Lecture notes: an antibody Fv against a Legionella ankyrin repeat protein

The target is an ankyrin repeat protein from Legionella, and the sequence shown may be one domain of it. The binder is an antibody Fv, with a heavy chain variable domain (HC) and a light chain variable domain (LC). Residues are numbered sequentially along each chain shown, not by an antibody scheme. No binding was measured here: the structures and the outcomes are all computed predictions.

Target: MYTRARFGKELKERVSFQEDIRKIAAWAHEVYIEGSPDQDVEFLRILLILNKMEDGPEFSICFKRLNEIADDLIAGKRNINMDY

The site is mostly helical. Target Phe17 is its main greasy feature, with Val15 and Phe63 nearby. Around them lie acids (Glu10, Glu13, Glu19, Glu30, Glu34) and bases (Arg6, Lys9, Lys12, Arg14, Lys23, Lys64), so a binder meets both charges at close quarters.

Starting design, HC then LC: VH: QVQLLESGGKLVKPGGSLRLSCAASGFTSSNGNMIWIRQAPGKGLEWISYIFSRSGTIIYADSLMGRFTISRDNAKNSLYLQMNSLRTEDTAVYYCARTDYEKSDSDDDYKKIRHWGQGTLVTVSS VL: DIVMTQSPLSLPVTPGEPASISCRSSQSPVEDDVVAVLEWYLQKPGQSPQLLIYLDTKRASGVPDRFSGSGSGTDFTLKISRVEAEDAGVYYCMQIIAGTLTFGGGTKVEIK

Backbone model:
């Protein structure tokens, strides 16, 4: 299973490599299916929001904002701002 | 025991082709990203390609795009590097490397490019 | 297009003394939506490289606390507070930026 920190670290790499947003969204969905340690509901909600990026450009999140989300996940921040 | 083993390096003439293999064993997860890196004799490290395990996304160094192709055989837990139109400047030790997702590591200790093979030598010379 | 420039190229150090290695990223595209991460590696003689620092400043597991990474933007530094004999080897910075992974040219640390 992915923790917040492990997901955030890999997200920064994928963003730095400029991986296709649809591929990042699909990865977030795979992580969601695996579940989270300790039933981390906020983390699971974030994963679903990231998965929505595959649904169209209106749901796309830019790389800089994805990196900020990744930093917040790594830091263990709660109530992460998903508005972009 | 976690191990990466490169093979297939040999002497090849300019313009030739060669396929390198990287066999992975002892890993408990298929989540590791795989990387090819080379080091010419007496020179520094040079990145060749990166493959994300889950998405299958492959990213190549711009200078090598079109001549080198990476592929993966999940059933054999192996990574391949096909090298075409070889040049003398492609002479190098070729390493495969893997990122690791270890359940025993702390969440803050997820390591980037943790496992390296010992390398296989490719010599391109007339 | 991206070049990572390390200095110095060679660094002779007396055991117990500090060492400092710098790494500078070339003119990267600053416009638009670009993100980067930086790592430091040590390649000891006859060995494969090993990770020292990731995500710019974080020490990898098992790396002594005498190693520290700092910097941001285009300028990064690896410091060794007290060099030991086993620290000899070639140090590389590595950056992932704008779809590219680039190693620095290396800094050879020699124990006098």
């Amino acid at each position: 299973m992915y923790t917040r920190a492990r997901f955030g670290k890999e997200l920064k790499e994928r963003v730095s490599f400029q991986e296709d947003i649809r591929k990042i969204a699909a990865w977030a969905h795979e992580v969601y299916i695996e579940g989270s340690p300790d039933q981390d509901v906020e983390f699971l909600r974030i994963l679903l929001i990231l998965n929505k990026m595959e649904d169209g450009p209106e749901f796309s999140i830019c790389f800089k904002r994805l990196n900020e989300i990744a930093d917040d996940l790594i830091a263990g921040k709660r109530n992460i701002n998903m508005d972009y | 025991q976690v191990q990466l083993l490169e093979s297939g390096g040999k002497l090849v003439k300019p313009g030739g082709s060669l396929r390198l293999s990287c066999a992975a064993s002892g890993f408990t997860s298929s989540n590791g990203n795989m990387i090819w890196i080379r080091q010419a004799p007496g020179k520094g490290l040079e990145w060749i390609s990166y493959i994300f395990s889950r998405s299958g996304t492959i990213i190549y160094a711009d200078s090598l795009m079109g001549r080198f192709t990476i592929s993966r055989d999940n059933a054999k837990n192996s990574l391949y590097l096909q090298m075409n139109s070889l040049r003398t400047e492609d002479t190098a030790v070729y390493y495969c490397a893997r990122t690791d997702y270890e359940k025993s590591d702390s969440d803050d200790d997820y390591k980037k490019i943790r496992h390296w093979g010992q390398g296989t030598l490719v010599t391109v010379s007339s | 297009d991206i070049v990572m420039t390390q200095s110095p190229l060679s660094l002779p150090v007396t055991p117990g003394e500090p060492a400092s290695i710098s790494c500078r990223s070339s003119q990267s595209p600053v416009e638009d939506d670009v993100v980067a991460v930086l790592e430091w590696y040590l390649q000891k003689p006859g060995q494969s490289p090993q990770l020292l620092i990731y995500l710019d400043t974080k020490r990898a597991s098992g790396v002594p606390d005498r190693f520290s990474g700092s910097g941001s933007g285009t300028d990064f530094t690896l410091k060794i507070s007290r060099v030991e004999a086993e620290d000899a080897g070639v140090y590389y910075c590595m950056q992932i930026i704008a779809g590219t992974l680039t190693f620095g040219g290396g800094t050879k640390v020699e124990i006098k």

In the starting model, HC Trp47, Tyr50, Phe52 and Ile59 gather around target Phe17, joined by LC Ile96 and Leu101. HC Arg54 forms salt bridges with Glu30 and Glu34. LC Val35 packs among Val15, Phe63, Lys64 and Asn67, while LC Ala98 and Gly99 pair backbone to backbone with Ser16.

1. The first candidate changes LC valine 35 to glycine, in CDR-L1. It scores far below the starting design, which stays the best design so far. Val35 packs on target Val15, Phe63, Lys64 and Asn67. With glycine, the model finds no binding arrangement it can trust. Glycine has no side chain to fill that pocket, which probably matters here.

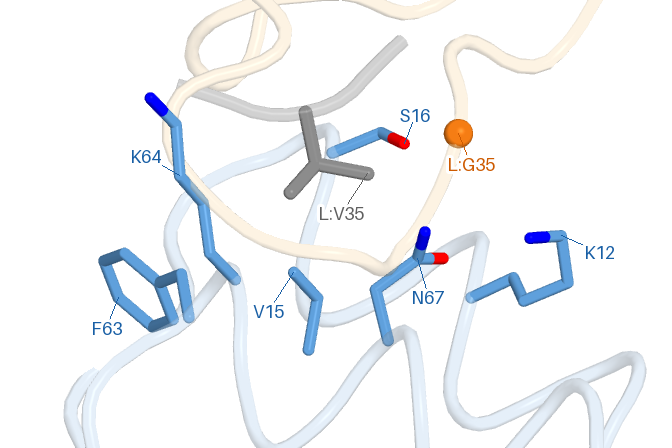
LC valine 35 to glycine, laid onto the earlier design's pose, near target Lys12, Val15, Ser16, Phe63, Lys64 and Asn67; the old side chain is gray, the new one orange and the target blue. Dashes in these pictures mark polar contacts in a single prediction; a bond that most other predictions lack is treated as absent in the text.

2. This candidate combines HC asparagine 33 to arginine (CDR-H1), HC isoleucine 59 to leucine (CDR-H2) and LC alanine 98 to serine (CDR-L3). It ranks far lower than the best design so far, and nothing is kept. Before, Asn33 only grazes Glu10 and Glu13, Ile59 packs on Phe17, and Ala98 pairs through its backbone with Ser16. Afterwards the predicted pose is too uncertain to read, so the contacts cannot say which substitution is responsible.

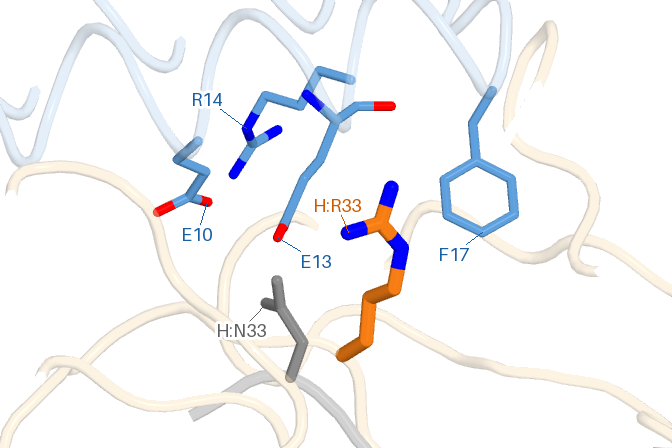
HC asparagine 33 to arginine, laid onto the earlier design's pose, near target Glu10, Glu13, Arg14 and Phe17.

3. Here HC tyrosine 110 becomes leucine (CDR-H3), LC lysine 58 becomes asparagine (CDR-L2) and LC threonine 100 becomes serine (CDR-L3). The trio is predicted to stabilize the complex, and all three substitutions are carried forward. Tyr110 packs on target Lys9; Leu110 packs on Ala5 instead, perhaps a better match between two greasy side chains. Asn58 and Ser100 make little or no contact. Elsewhere HC Phe52 gains packing on Glu10, though HC Arg54 loses its salt bridge with Glu30. The gain belongs to the set, not to any one member.

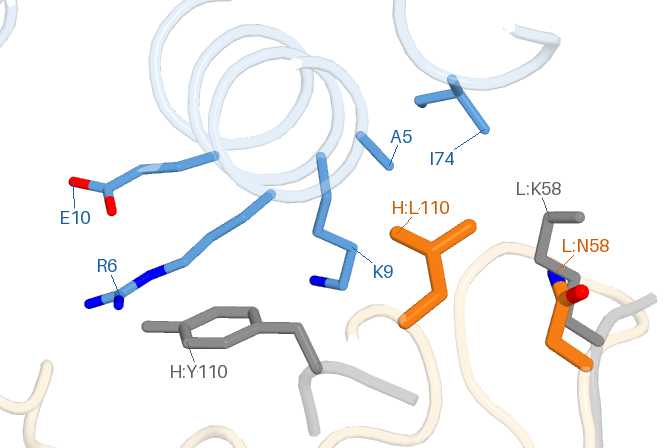
HC tyrosine 110 to leucine and LC lysine 58 to asparagine, near target Ala5, Arg6, Lys9, Glu10 and Ile74.

4. Next come HC phenylalanine 52 to glutamate (CDR-H2), HC arginine 114 to histidine (CDR-H3) and LC alanine 98 to histidine (CDR-L3). Together they are expected to hurt badly, and the best design so far is unchanged. Phe52 packs on Glu10, Glu13, Arg14 and Phe17. A glutamate there would place negative charge beside two target acids, a likely contributor. Arg114 has no steady contact to lose, and Ala98 pairs with Ser16 through its backbone. The new pose is not dependable.

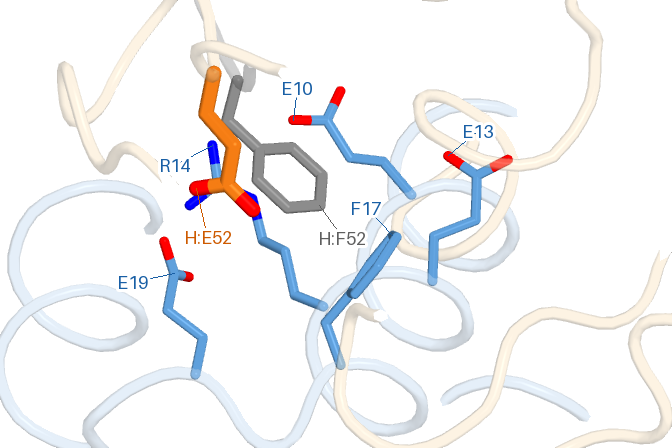
HC phenylalanine 52 to glutamate, laid onto the earlier design's pose, near target Glu10, Glu13, Arg14, Phe17 and Glu19.

5. This candidate changes HC lysine 112 to leucine, in CDR-H3. Predicted affinity falls steeply, and the substitution is dropped. Lys112 forms a salt bridge with target Glu13, although it also sits close to the like-charged Lys9. Leucine carries no charge and cannot replace that bridge, which plausibly outweighs any relief near Lys9. The model no longer commits to a pose.

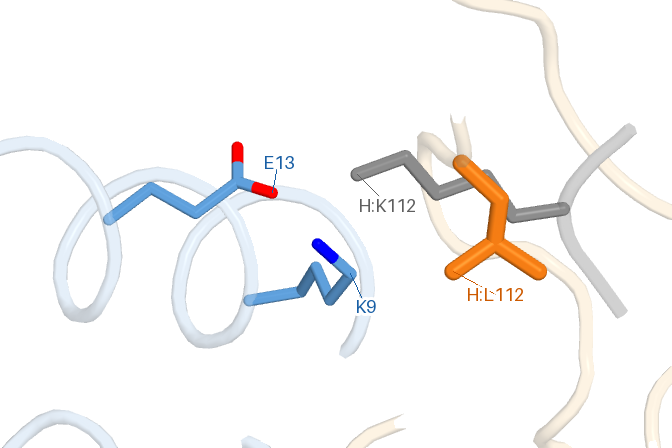
HC lysine 112 to leucine, laid onto the earlier design's pose, near target Lys9 and Glu13.

6. HC phenylalanine 52 is changed again, this time to proline. The candidate ranks plainly lower than the best design so far, which stands. Pro52 keeps no steady target contact, and the binder shifts on the site. HC Trp47 loses its packing on Phe17, and HC Tyr50 its hydrogen bond to Glu13. New hydrogen bonds from HC Tyr101 to Glu13 and from LC Asp33 to the backbone of Phe63 do not make up for this. Proline is smaller and lacks the aromatic ring, which probably explains the lost packing.

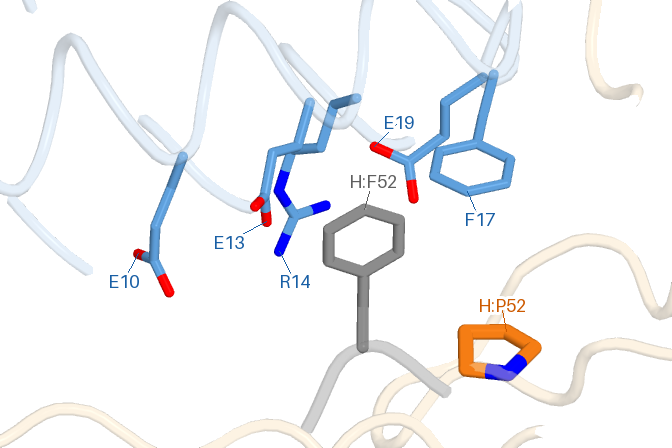
HC phenylalanine 52 to proline, near target Glu10, Glu13, Arg14, Phe17 and Glu19.

7. Three substitutions arrive together: HC aspartate 107 to serine and HC leucine 110 to aspartate, both in CDR-H3, and LC aspartate 33 to asparagine in CDR-L1. The set is predicted to destabilize the complex severely, and none is kept. Leu110 gives up its packing on Ala5, and Asp110 hardly reaches Lys9 despite the opposite charge. Position 107 has no steady contact before or after, and LC 33 loses a slight one with Lys64. The pose also moves, costing HC Phe52 its packing on Glu10 and Glu13. The blame cannot be divided.

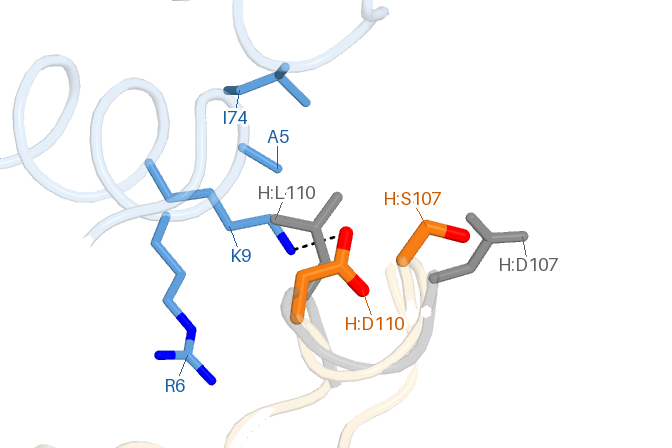
HC leucine 110 to aspartate and HC aspartate 107 to serine, near target Ala5, Arg6, Lys9 and Ile74.

8. LC valine 37, in CDR-L1, becomes isoleucine. The candidate scores above the best design so far and replaces it. Val37 packs on target Lys12; Ile37 keeps that contact and adds Glu13. HC Tyr101 also gains packing on Lys9. Isoleucine is slightly larger and just as greasy, so it probably covers the carbon-rich parts of these side chains better.

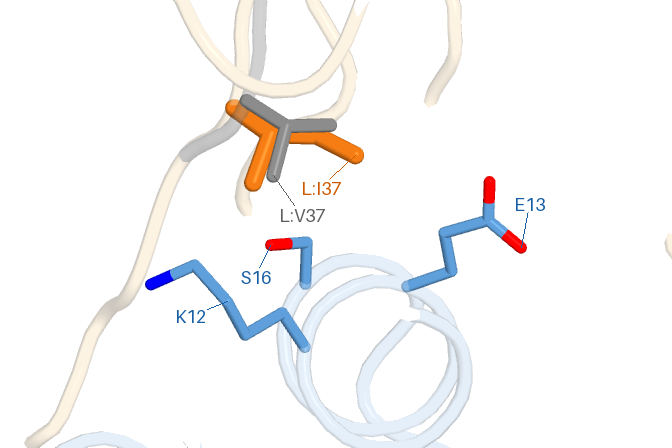
LC valine 37 to isoleucine, near target Lys12, Glu13 and Ser16.

9. Now HC threonine 57 becomes lysine (CDR-H2), HC leucine 110 returns to tyrosine (CDR-H3) and LC glycine 99 becomes glutamine (CDR-L3). This combination ranks far lower, and the best design so far is retained. Thr57 hydrogen-bonds to and packs on Glu19, Leu110 packs on Arg6, and Gly99 pairs with Ser16 backbone to backbone. A bulky glutamine may crowd that close pairing, but the unreliable new pose leaves the three effects tangled.

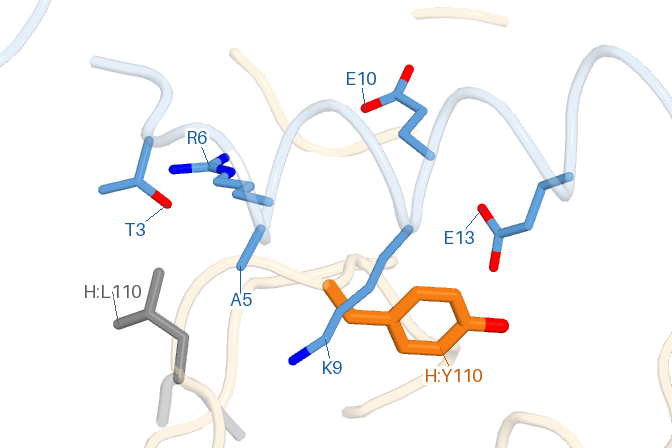
HC leucine 110 to tyrosine, laid onto the earlier design's pose, near target Thr3, Ala5, Arg6, Lys9, Glu10 and Glu13.

10. LC leucine 55, in CDR-L2, becomes phenylalanine. Predicted affinity falls by a large margin, so leucine stays. Locally this is surprising: Phe55 still packs on Lys9 and Lys12 and adds Ile74. Elsewhere, backbone hydrogen bonds from HC Arg54 to Arg14 and from LC Val35 to Ser16 disappear. The larger ring may disturb the fit, but the contacts do not fully explain so big a drop.

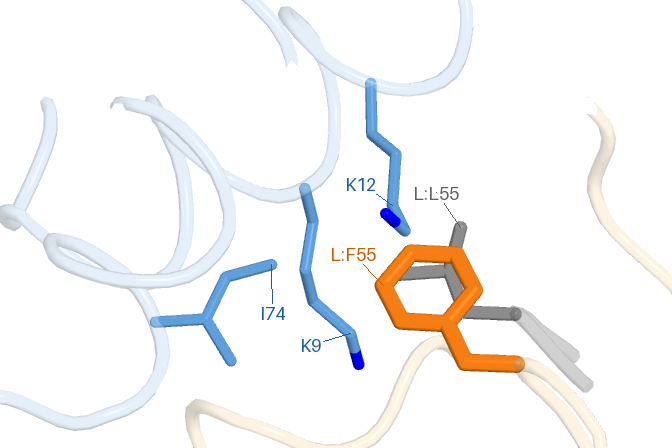
LC leucine 55 to phenylalanine, near target Lys9, Lys12 and Ile74.

11. HC tyrosine 50, in CDR-H2, is replaced by serine. This is expected to hurt greatly, and the best design so far holds. Tyr50 hydrogen-bonds to Glu13 and packs on Phe17; Ser50 merely brushes Phe17. The salt bridge between HC Lys112 and Glu13 goes too. Serine is probably too small to do tyrosine's double job, and new hydrogen bonds from HC Arg54 to Tyr2 and HC Ser55 to Glu19 do not compensate.

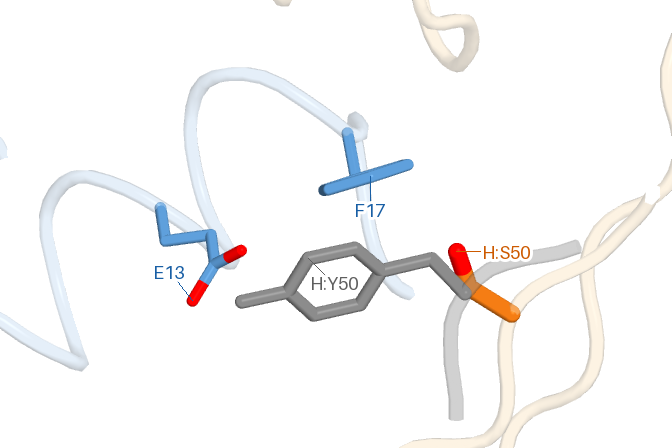
HC tyrosine 50 to serine, near target Glu13 and Phe17.

12. The substitutions here are HC aspartate 100 to glutamine (CDR-H3), with LC isoleucine 96 to glutamine and LC alanine 98 to serine (both CDR-L3). The candidate scores far below the best design so far and is set aside. Asp100 forms a salt bridge with target Arg6, and Ile96 packs on Ser16 and Phe17. Glutamine is uncharged in the first place and polar in the second, so both swaps look unfavorable. With no trustworthy pose, their shares stay unknown.

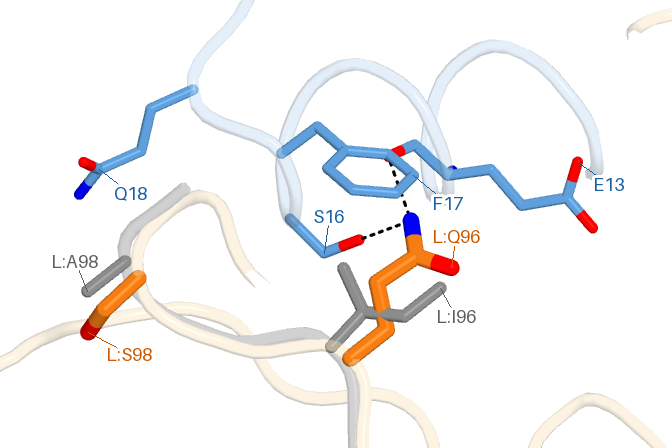
LC isoleucine 96 to glutamine and LC alanine 98 to serine, near target Glu13, Ser16, Phe17 and Gln18.

13. HC tyrosine 50 becomes asparagine (CDR-H2), HC lysine 112 becomes leucine (CDR-H3) and LC isoleucine 96 becomes leucine (CDR-L3). The trio is predicted to destabilize the complex strongly, and the best design so far remains. Tyr50 and Lys112 both engage Glu13, and leucine at 112 already fares very poorly alone. Its lost charge likely contributes again, though the effect of the other two cannot be isolated, and the modelled pose is uncertain.

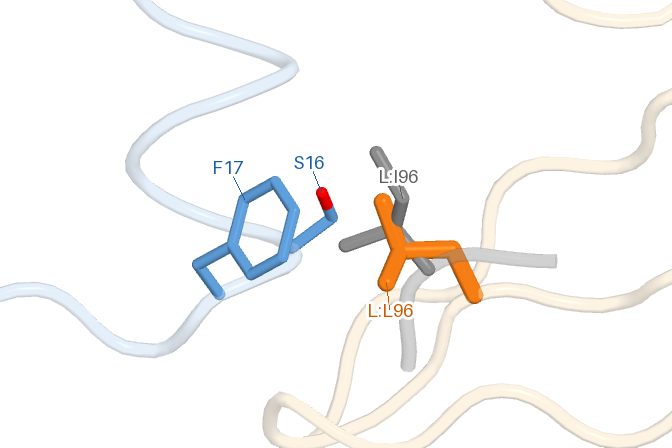
LC isoleucine 96 to leucine, near target Ser16 and Phe17.

14. This candidate joins HC glutamate 102 to arginine and HC aspartate 107 to serine, both in CDR-H3, with LC valine 30 to glutamate in CDR-L1. It ranks higher than the best design so far, and all three substitutions are carried forward. Asp107 sits near the like-charged target Asp38, so neutral serine may ease a repulsion. Arg102 makes no steady contact, and position 30 gives up a backbone hydrogen bond to Lys64. Meanwhile HC Asn33 gains a hydrogen bond to Glu10, and HC Ser55 one to the backbone of Trp27. No single substitution can claim the gain.

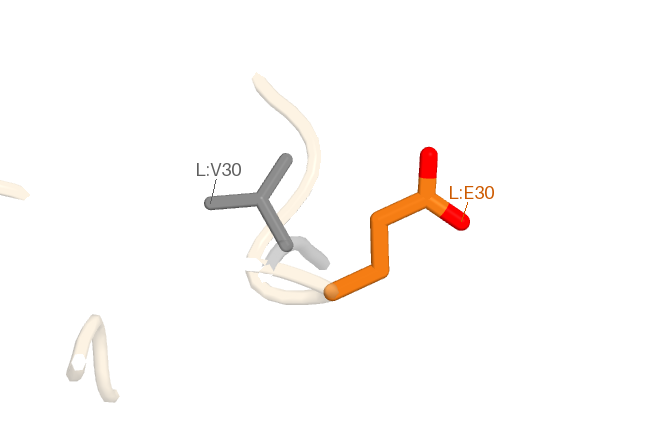
LC valine 30 to glutamate, with no target residue close enough to be drawn.

15. HC serine 55, in CDR-H2, becomes glycine. Predicted affinity drops sharply, and serine is kept. Ser55 hydrogen-bonds to the backbone of Trp27, packs on Trp27, and hydrogen-bonds through its own backbone to Glu30. Gly55 holds no steady contact, and HC Lys112 loses its salt bridge with Glu13. Without a side chain, glycine cannot make serine's side-chain contacts, a likely part of the loss.

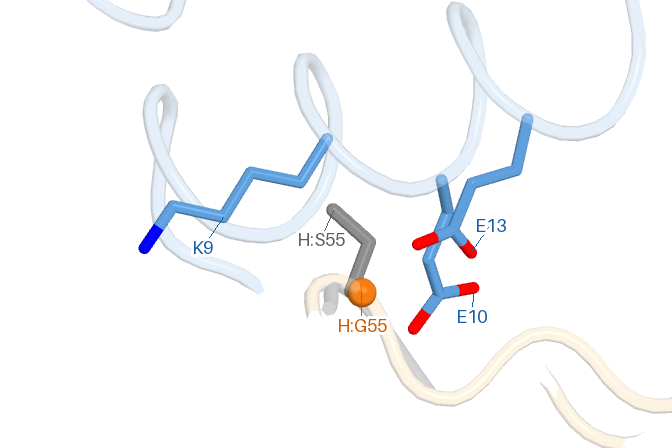
HC serine 55 to glycine, with the old binder laid onto the new pose, near target Lys9, Glu10 and Glu13.

16. HC isoleucine 59 becomes methionine (CDR-H2), while LC isoleucine 96 becomes alanine and LC serine 100 becomes glycine (both CDR-L3). The set ranks far lower than the best design so far, and none is adopted. Ile59 and Ile96 both pack on target Phe17, and Ser100 lies lightly against it. Alanine's smaller side chain probably leaves Phe17 less covered, but no confident arrangement emerges to separate the three effects.

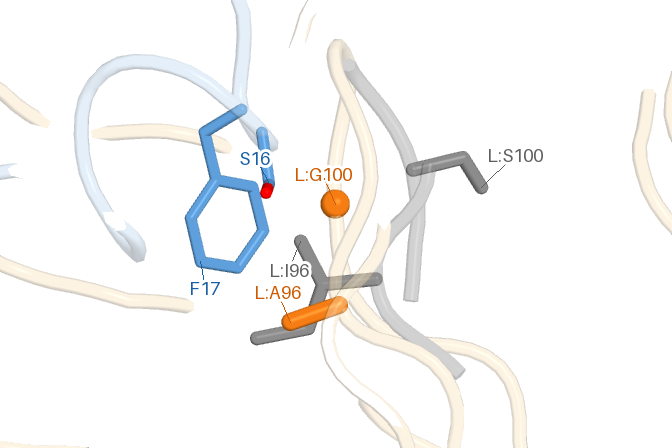
LC isoleucine 96 to alanine and LC serine 100 to glycine, laid onto the earlier design's pose, near target Ser16 and Phe17.

The overall best is therefore candidate 14, predicted to be far better than the starting design. It carries HC Arg102, Ser107 and Leu110, and LC Glu30, Ile37, Asn58 and Ser100.

Final design, HC then LC: VH: QVQLLESGGKLVKPGGSLRLSCAASGFTSSNGNMIWIRQAPGKGLEWISYIFSRSGTIIYADSLMGRFTISRDNAKNSLYLQMNSLRTEDTAVYYCARTDYRKSDSSDDLKKIRHWGQGTLVTVSS VL: DIVMTQSPLSLPVTPGEPASISCRSSQSPEEDDVVAILEWYLQKPGQSPQLLIYLDTNRASGVPDRFSGSGSGTDFTLKISRVEAEDAGVYYCMQIIAGSLTFGGGTKVEIK

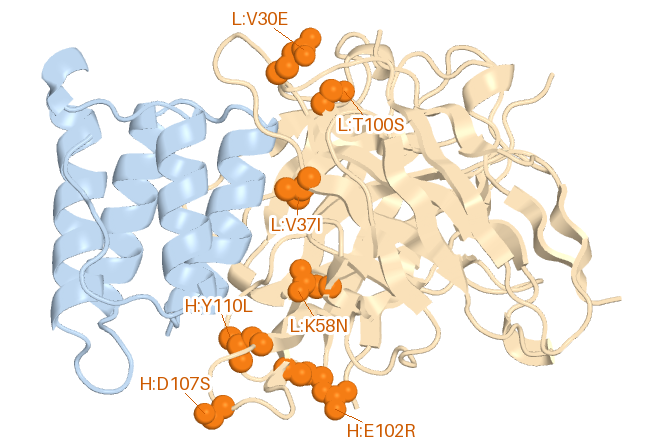
The whole final complex, with the target pale blue, the binder pale orange, and the side chains that differ from the start as orange spheres.

What does this target want from a binder? The predictions favor a greasy, partly aromatic cluster over target Phe17. HC Tyr50 is the clearest case, since it also reaches Glu13 and serine fails there alone. HC 52 favors phenylalanine: proline alone is worse, and glutamate fails in company. HC Ile59 and LC Ile96 look worth keeping, but their replacements were only tried in groups.

Beside that cluster, HC 112 favors a positive charge facing Glu13, and HC 55 favors a small side chain that can hydrogen-bond, as serine does near Trp27. On the light chain, position 35 needs a side chain such as valine, position 37 favors isoleucine over valine, and position 55 favors leucine over the larger phenylalanine. LC Ala98 and Gly99 pair with Ser16 through their backbones, and every set that altered either one failed, which advises caution without proving the cause.

At HC 110, leucine appears in a favorable set, while aspartate and tyrosine appear in poor ones, so leucine is the sensible but unproven choice. At HC 107, serine occurs in both a poor set and a favorable one, so its own effect is open. Above all, the predictions advise against trimming side chains that fill the site, removing the charge that meets Glu13, or assuming that a larger side chain will fit better because it touches more.